The binder covers a surface formed by two helices, a strand residue and neighboring loops of a SUI1 domain-containing protein from Agaricomycetes, where hydrophobic side chains lie among lysines and glutamates. It is a 69-residue minibinder that meets this surface with two helices.

Target sequence: MSLQNLNPSVDPFADEGDLDLDDTTKNVGSTAEYLHIRIQQRNGRKTLTTLQGLPKQYDPKKLLKAFKKEFACNGTLVDDDKLGQVIQLQGDQRAKISAFLIENGLEKSTIKVHGF

Starting binder: SPSTWSKRLRAYAKEGRRKIAKVRKAAGGKMTPREEIIAALKYMSKRLDAADKEEEAEKAAEKKKKKKN

Predicted structure:
């Protein structure tokens, strides 16, 4: 005799992201080992700077807000299937982003600045 | 206002570095670059939150002073 009549309550919670180890899976691969700061040019417009490699569990909104405050620049978030959330800032903010992160506790060796 | 916020954030940075160094020592001094990033961003988020809360409290207090005039 089975007492398993409790089906309905179990399934509604499965997708709330408890024990979501996507960052752990990505860490096994070498794709997001470091933070990457890159520069891009657009069609005749000023440069964009991107910050890539943020952990998936990290909420980048507060960091983006801090960058916009500190650097007095526009910025947005972009979702990328491979890279996760990417911070984009208008202008060449590479030096400012790296200095900000280092001042706030990141090791210089964890940050790769591209396009010099 | 942004100047005060920036000064508060910088004042917390030394404490954040100390806490990350303690985590690294507790892990036996072996942290991957990814683990270093996760730990540092965690403490940075706490410092950003603290700076924002202090800024909001200052704005609320300033608003009360102006209302009394």
């Amino acid at each position: 005799m089975s007492l398993q009549n409790l089906n309905p309550s179990v399934d509604p919670f499965a997708d709330e992201g408890d024990l979501d180890l996507d960052d752990t899976t990505k860490n096994v691969g070498s794709t997001a080992e470091y933070l990457h700061i890159r520069i891009q040019q657009r069609n005749g417009r000023k440069t964009l700077t991107t910050l890539q490699g943020l952990p998936k569990q990290y909420d980048p909104k507060k960091l983006l807000k801090a960058f916009k405050k500190e650097f007095a620049c526009n910025g947005t978030l972009v979702d990328d299937d491979k890279l996760g959330q990417v911070i984009q800032l208008q202008g060449d903010q590479r030096a400012k982003i790296s200095a900000f992160l280092i001042e706030n506790g990141l090791e210089k060796s964890t940050i790769k600045v591209h396009g010099f | 206002s942004p100047s005060t916020w920036s000064k508060r954030l910088r004042a917390y940075a030394k404490e954040g570095r100390r806490k990350i160094a303690k985590v690294r020592k507790a892990a036996g001094g072996k942290m991957t670059p990814r683990e270093e990033i996760i730990a540092a961003l965690k403490y940075m988020s706490k410092r950003l939150d603290a700076a924002d809360k202090e800024e909001e409290a200052e704005k609320a207090a300033e608003k009360k002073k102006k209302k009394k005039n």

Every structure and outcome here is computed, and none is measured. All edits are to the binder, and each mutant is compared with the parent, the best design so far.

Problem: Tighter or looser predicted binding after Arg10Asn, Thr32Tyr and Arg34Tyr?

Solution: Far looser, by prediction. In the parent, Arg10 on helix 1 pairs with target Glu103, Arg34 on helix 2 hydrogen-bonds to the target backbone, and loop residue Thr32 makes little contact. The mutant cannot be placed reliably, so blaming the lost arginines is an inference.

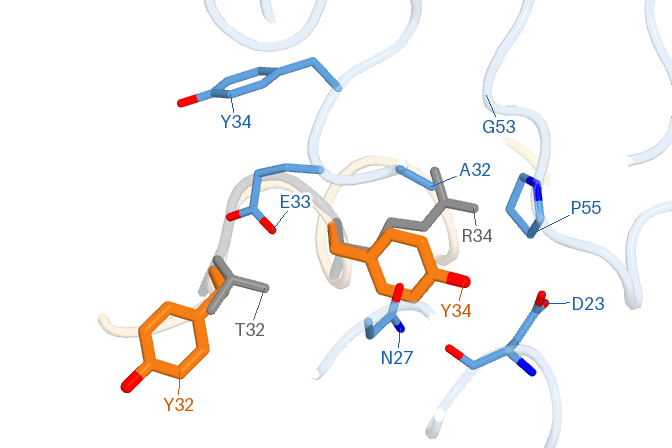
Arg34Tyr and Thr32Tyr overlaid on the parent's pose near target Ala32 and Glu33, with old side chains gray, new ones orange and target residues blue. Dashes in these pictures mark polar contacts in a single prediction; some don't hold up in repeat predictions, and the text doesn't count them.

Problem: Is the Ile20Leu, Arg24Gln, Leu48Tyr mutant predicted to bind less well than the parent?

Solution: Yes, weaker binding is predicted. Binder Leu20 still meets target Gly105, and Tyr48 reaches more of a target helix. Neutral Gln24, however, gives up the salt bridge to target Glu107, a plausible cost.

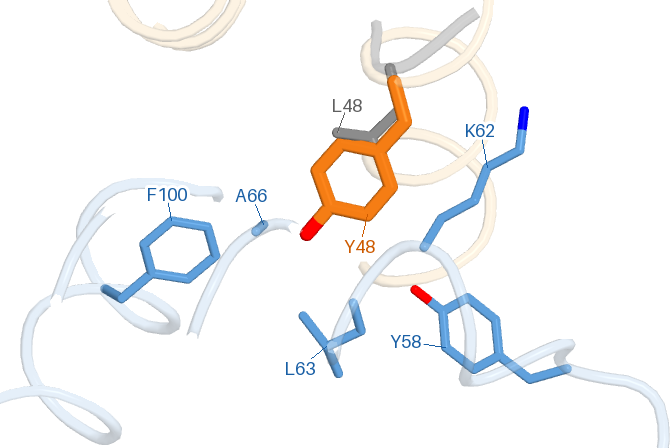
Leu48Tyr beside target Lys62, Leu63 and Ala66.

Problem: Is the Arg34Val, Leu41Arg, Glu55Gln mutant a gain or a loss for modelled binding?

Solution: A large predicted loss, with no dependable pose. The edits put a charge where leucine rests against target Pro55 and Tyr58, and remove the side chains that engage target Ala32 and Lys69. Any of these could hurt.

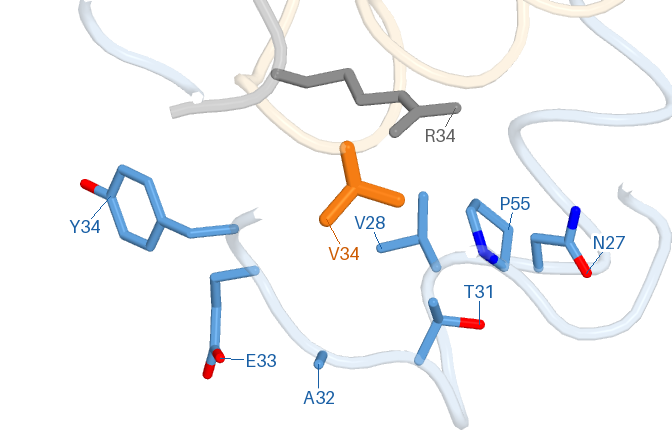
Arg34Val near target Ala32 and Glu33.

Problem: Tighter or looser computed binding after Ser6Asp, Arg34Val and Glu36His?

Solution: Looser, in the model. Binder Asp6 replaces a hydrogen bond to target Glu70 with likely repulsion, and Val34 cannot make arginine's bonds to the target backbone. A new bond from His36 to target Gly105 apparently fails to compensate.

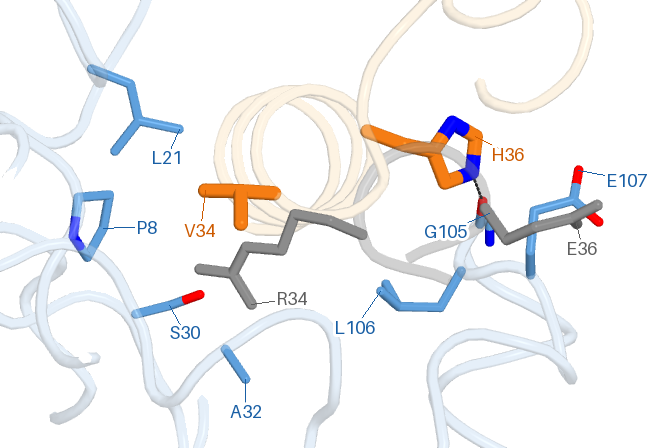
Arg34Val and Glu36His with target Ala32, Gly105 and Glu107.

Problem: Is weaker binding predicted for Ile37Val, Ala40Val and Leu48Ala?

Solution: Yes, weaker binding is expected. On helix 2, Val37 loses target Tyr34 and Thr110 while gaining Leu106, and Ala48 hardly reaches target Lys62. Val40 adds target Gly105, but the two shortened side chains probably leave poorer packing.

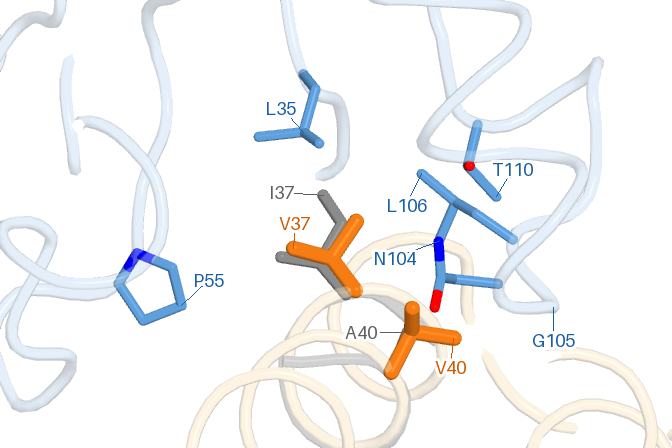
Ile37Val and Ala40Val among target Leu35, Pro55 and Leu106.

Problem: Do Trp5Phe, Ile20Leu and Arg34Ser make a gain or a loss?

Solution: Seemingly neither; the prediction is a wash. Binder Phe5 and Leu20 keep their predecessors' partners. Ser34 drops the bonds to the backbone of target Ala32 and Gly53, so these seem dispensable, or are offset by new contacts elsewhere.

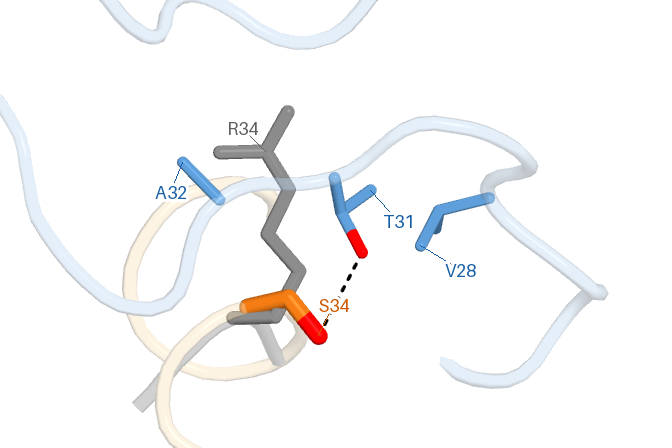
Arg34Ser near target Val28 and Ala32.

Problem: Tighter or looser predicted binding after Arg10Glu, Arg34Ile and Glu55Arg?

Solution: Much looser, as computed. No trustworthy pose emerges, but two edits reverse charges that pair with target Glu103 and Lys69 in the parent, which could turn attraction into repulsion.

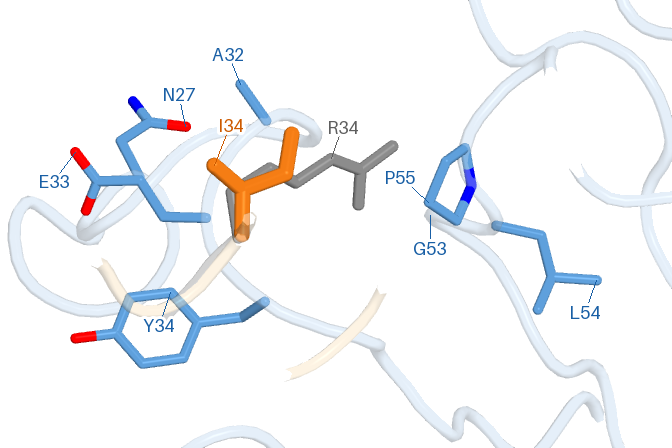
Arg34Ile near target Glu33 and Gly53.

Problem: Would one expect the Ser6Arg, Pro33Lys, Leu41Phe mutant to trail the parent?

Solution: No, comparable binding is predicted. Binder Arg6 pairs with target Glu70, Lys33 extends to target Thr110, and Phe41 reaches several target leucines. The hydrogen bond from binder Ser45 to target Tyr58 disappears, though the contacts do not clearly explain the tie.

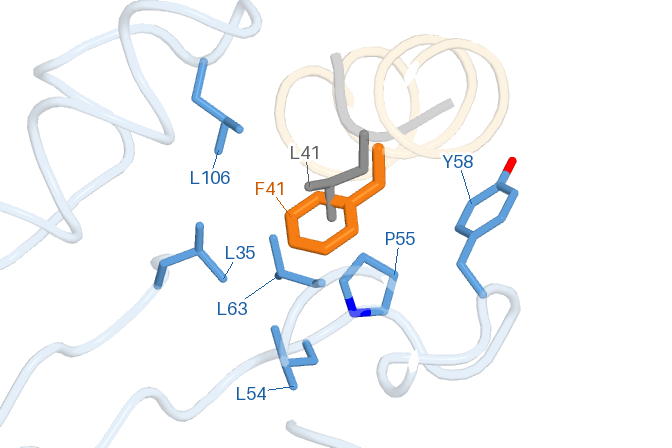
Leu41Phe among target Leu54, Pro55, Tyr58 and Leu63.

Problem: Is the Pro33Thr, Ser45Asn, Glu62Lys mutant a gain or a loss?

Solution: Neither, by prediction. Binder Thr33 still lies against target Glu33 and Tyr34, and Asn45 keeps the hydrogen bond to target Tyr58 while adding one to the Asp59 backbone. Binder position 62 has no lasting contact either way.

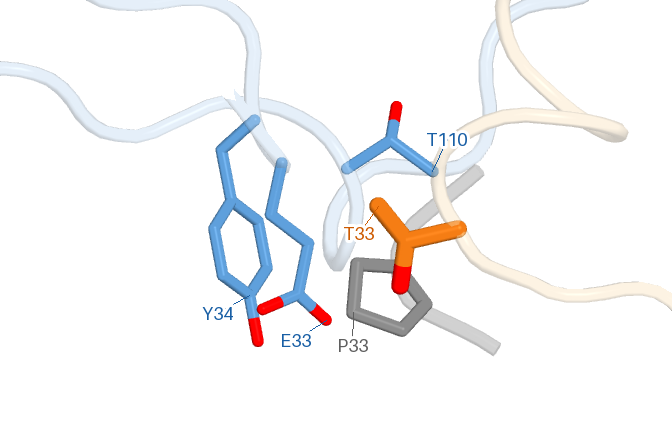
Pro33Thr beside target Glu33, Tyr34 and Thr110.

Problem: Tighter or looser computed binding after Arg17Asn, Ser45Phe and Asp49Ala?

Solution: Neither, really, in the model. Binder Phe45 trades a hydrogen bond for broad packing around target Tyr58. Meanwhile Arg17's bond to the backbone of target Ile102 and Asp49's salt bridge to target Lys62 vanish, so gains and losses may cancel.

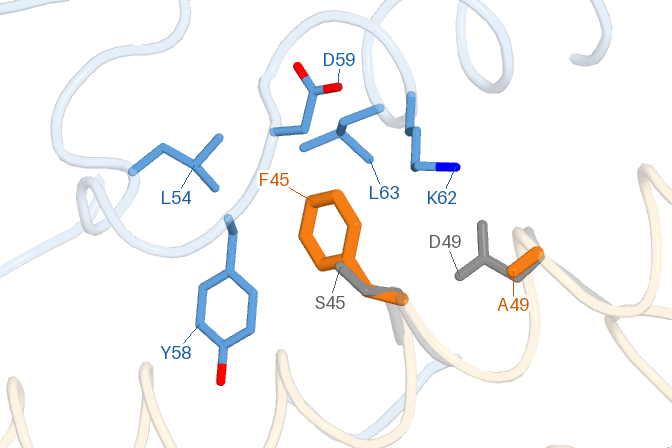
Ser45Phe and Asp49Ala with target Tyr58 and Lys62.

Problem: Would weaker binding be expected from Glu36Thr, Met44His and Asp49Glu?

Solution: Yes, that is the prediction. Binder Thr36 gains some packing, but the more polar His44 loses target Leu101, and Glu49 loses the bridge to target Lys62. Keeping a charge evidently need not preserve its pairing.

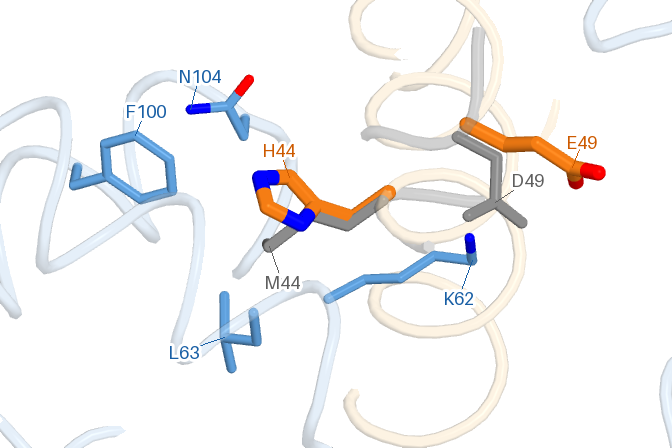
Met44His and Asp49Glu near target Lys62, Phe100 and Asn104.

Problem: Do Ser45Phe, Arg47Asn and Asp52Glu make a gain or a loss?

Solution: A large predicted gain, and this mutant becomes the parent. The binder shifts, and where serine bonded only to target Tyr58, Phe45 lies against target Leu54, Tyr58, Asp59, Lys62 and Leu63, a patch with ample nonpolar surface for a ring. The longer Glu52 bridges to target Lys65, while Asn47 only grazes target Asn104. Unlike the earlier Phe45 mutant, this one retains Arg17 and Asp49, which may let the ring pay off, although no edit is tested alone.

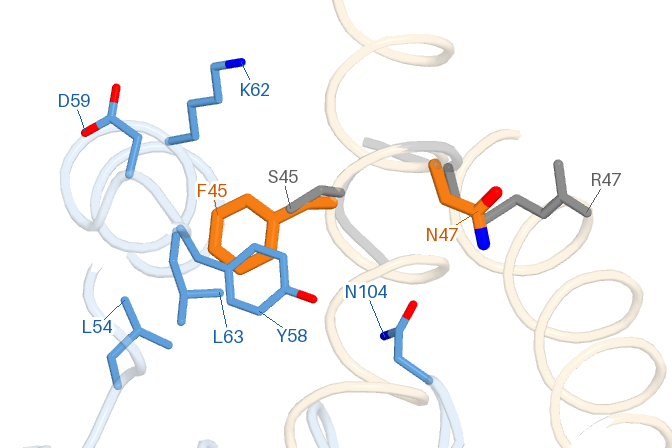
Ser45Phe and Arg47Asn with target Leu54, Tyr58, Leu63 and Asn104.

Problem: Tighter or looser modelled binding after Arg24Glu, Phe45Leu and Asp49Pro?

Solution: Far looser, by prediction. The salt bridges to target Glu107 and Lys62 go, and of the ring's partners Leu45 keeps only target Tyr58. Proline may also distort helix 2.

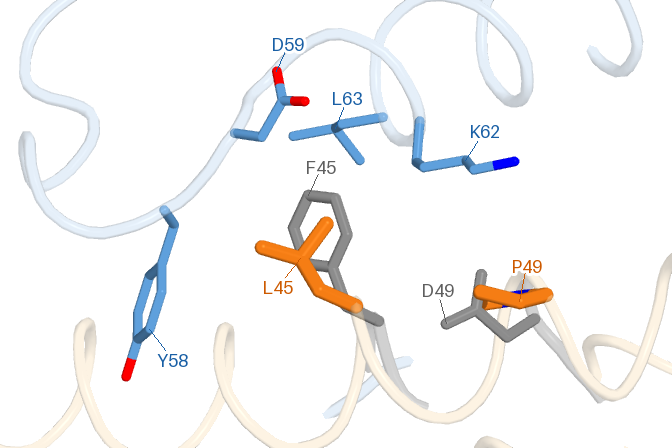
Phe45Leu and Asp49Pro beside target Tyr58 and Lys62.

Problem: Is the Arg10Gly, Arg17Pro, Ala40Arg mutant expected to bind less well than the parent?

Solution: Yes, much weaker binding is predicted. Both helix 1 positions lose target Glu103, and glycine and proline tend to destabilize helices. Binder Arg40 engages target Gly105 and Glu107, but Arg24 loses contacts there, suggesting competition.

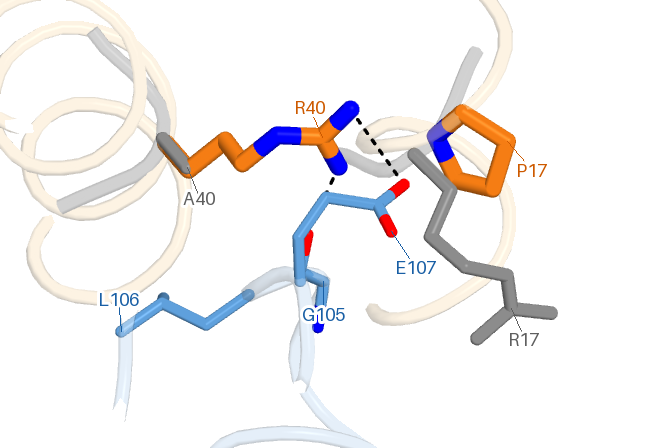
Ala40Arg and Arg17Pro near target Gly105, Leu106 and Glu107.

Problem: Is the Leu9Ile, Ile38Tyr, Asn47Phe mutant a gain or a loss?

Solution: Seemingly a loss, as modelled. Binder Ile9 keeps target Phe100, while Tyr38 reaches target Thr24 and Thr31, and Phe47 finds target Phe13. The binder moves, and its Arg24 and Arg34 lose hydrogen bonds to the target backbone, perhaps outweighing the additions.

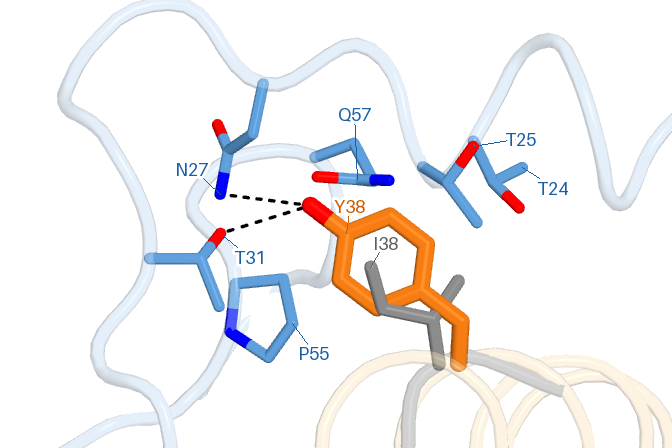
Ile38Tyr with target Thr24, Thr31 and Pro55.

Problem: Tighter or looser predicted binding after Glu36Lys, Lys42Arg and Glu55Met?

Solution: Looser, as computed. Binder Lys36 and Arg42 gain salt bridges to target Glu107 and Glu16, but Met55 forfeits the one to target Lys69. The lost pair may matter more than the new ones.

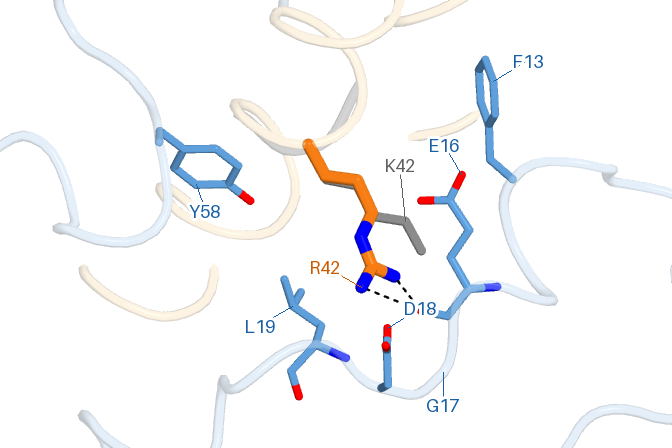
Lys42Arg near target Glu16 and Tyr58.

Problem: Would weaker binding be expected from Trp5Phe, Lys42Arg and Leu48Ile?

Solution: No; better binding is predicted, and this mutant becomes the parent. Binder Phe5 keeps target Ala66 and Lys69, and rests against Glu70 where tryptophan made a hydrogen bond. Arg42 retains the backbone bond to target Tyr58, and Ile48 eases away from target Leu63 and Ala66. Salt bridges from binder Arg10 and Glu52 also vanish, so the contacts leave the gain unexplained.

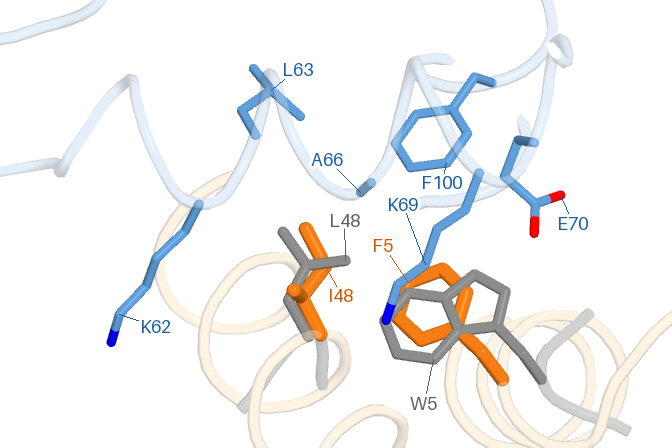
Trp5Phe and Leu48Ile with target Leu63, Ala66, Lys69 and Glu70.

Problem: Do Phe5Asp, Arg34His and Ile37Trp make a gain or a loss?

Solution: A large predicted loss. Binder Asp5 gives up the ring's packing on the target helix, while His34 stays with target Glu33. Bulky Trp37 loses target Leu106 and may contribute to a shifted pose, in which binder Arg24 parts from target Glu107.

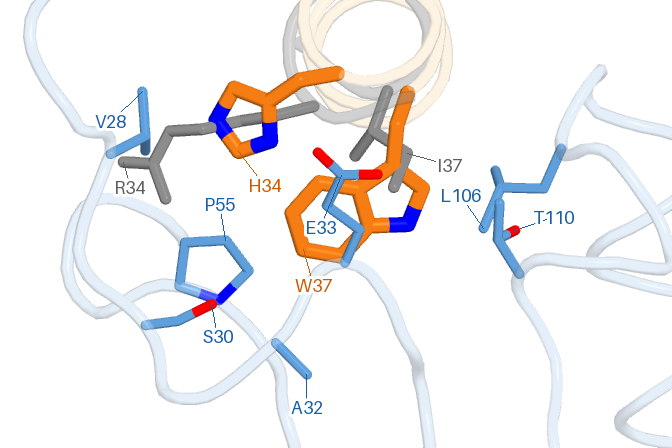
Ile37Trp and Arg34His near target Glu33, Pro55 and Thr110.

The best design overall carries Ser45Phe, Arg47Asn and Asp52Glu together with Trp5Phe, Lys42Arg and Leu48Ile, and is predicted to bind far better than the start.

Final binder: SPSTFSKRLRAYAKEGRRKIAKVRKAAGGKMTPREEIIAALRYMFKNIDAAEKEEEAEKAAEKKKKKKN

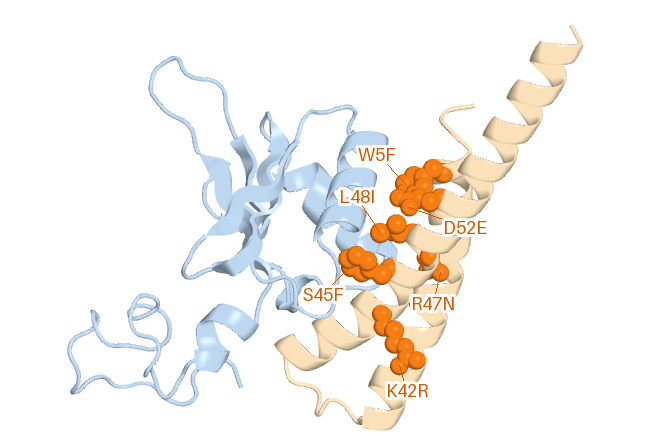
The final complex, with the target pale blue, the binder pale orange and side chains that differ from the start as orange spheres.

The predictions favor a hydrophobic face on binder helix 2: Ile37 against target Leu35, Pro55 and Leu106, leucine or phenylalanine at 41 against target Pro55 and Tyr58, Met44 against target Phe100 and Leu101, and Phe45 among target Leu54, Tyr58 and Leu63. On helix 1, they favor an aromatic ring at position 5, over target Ala66 and Lys69.

Around this core they favor complementary charges, with binder Arg17 and Arg24 facing target Glu103 and Glu107, and binder Asp49 and Glu55 facing target Lys62 and Lys69. Binder Arg10 also seems worth keeping, since every mutant that replaces it fares far worse, although its salt bridge is absent from the final model.

Because the edits come in groups, the warnings are inferences too. The predictions disfavor acids at binder positions 5 and 6, charged or polar residues at 41 and 44, a smaller or much larger side chain at 37, loss of the charge at 24 or 55, and proline in the middle of either helix.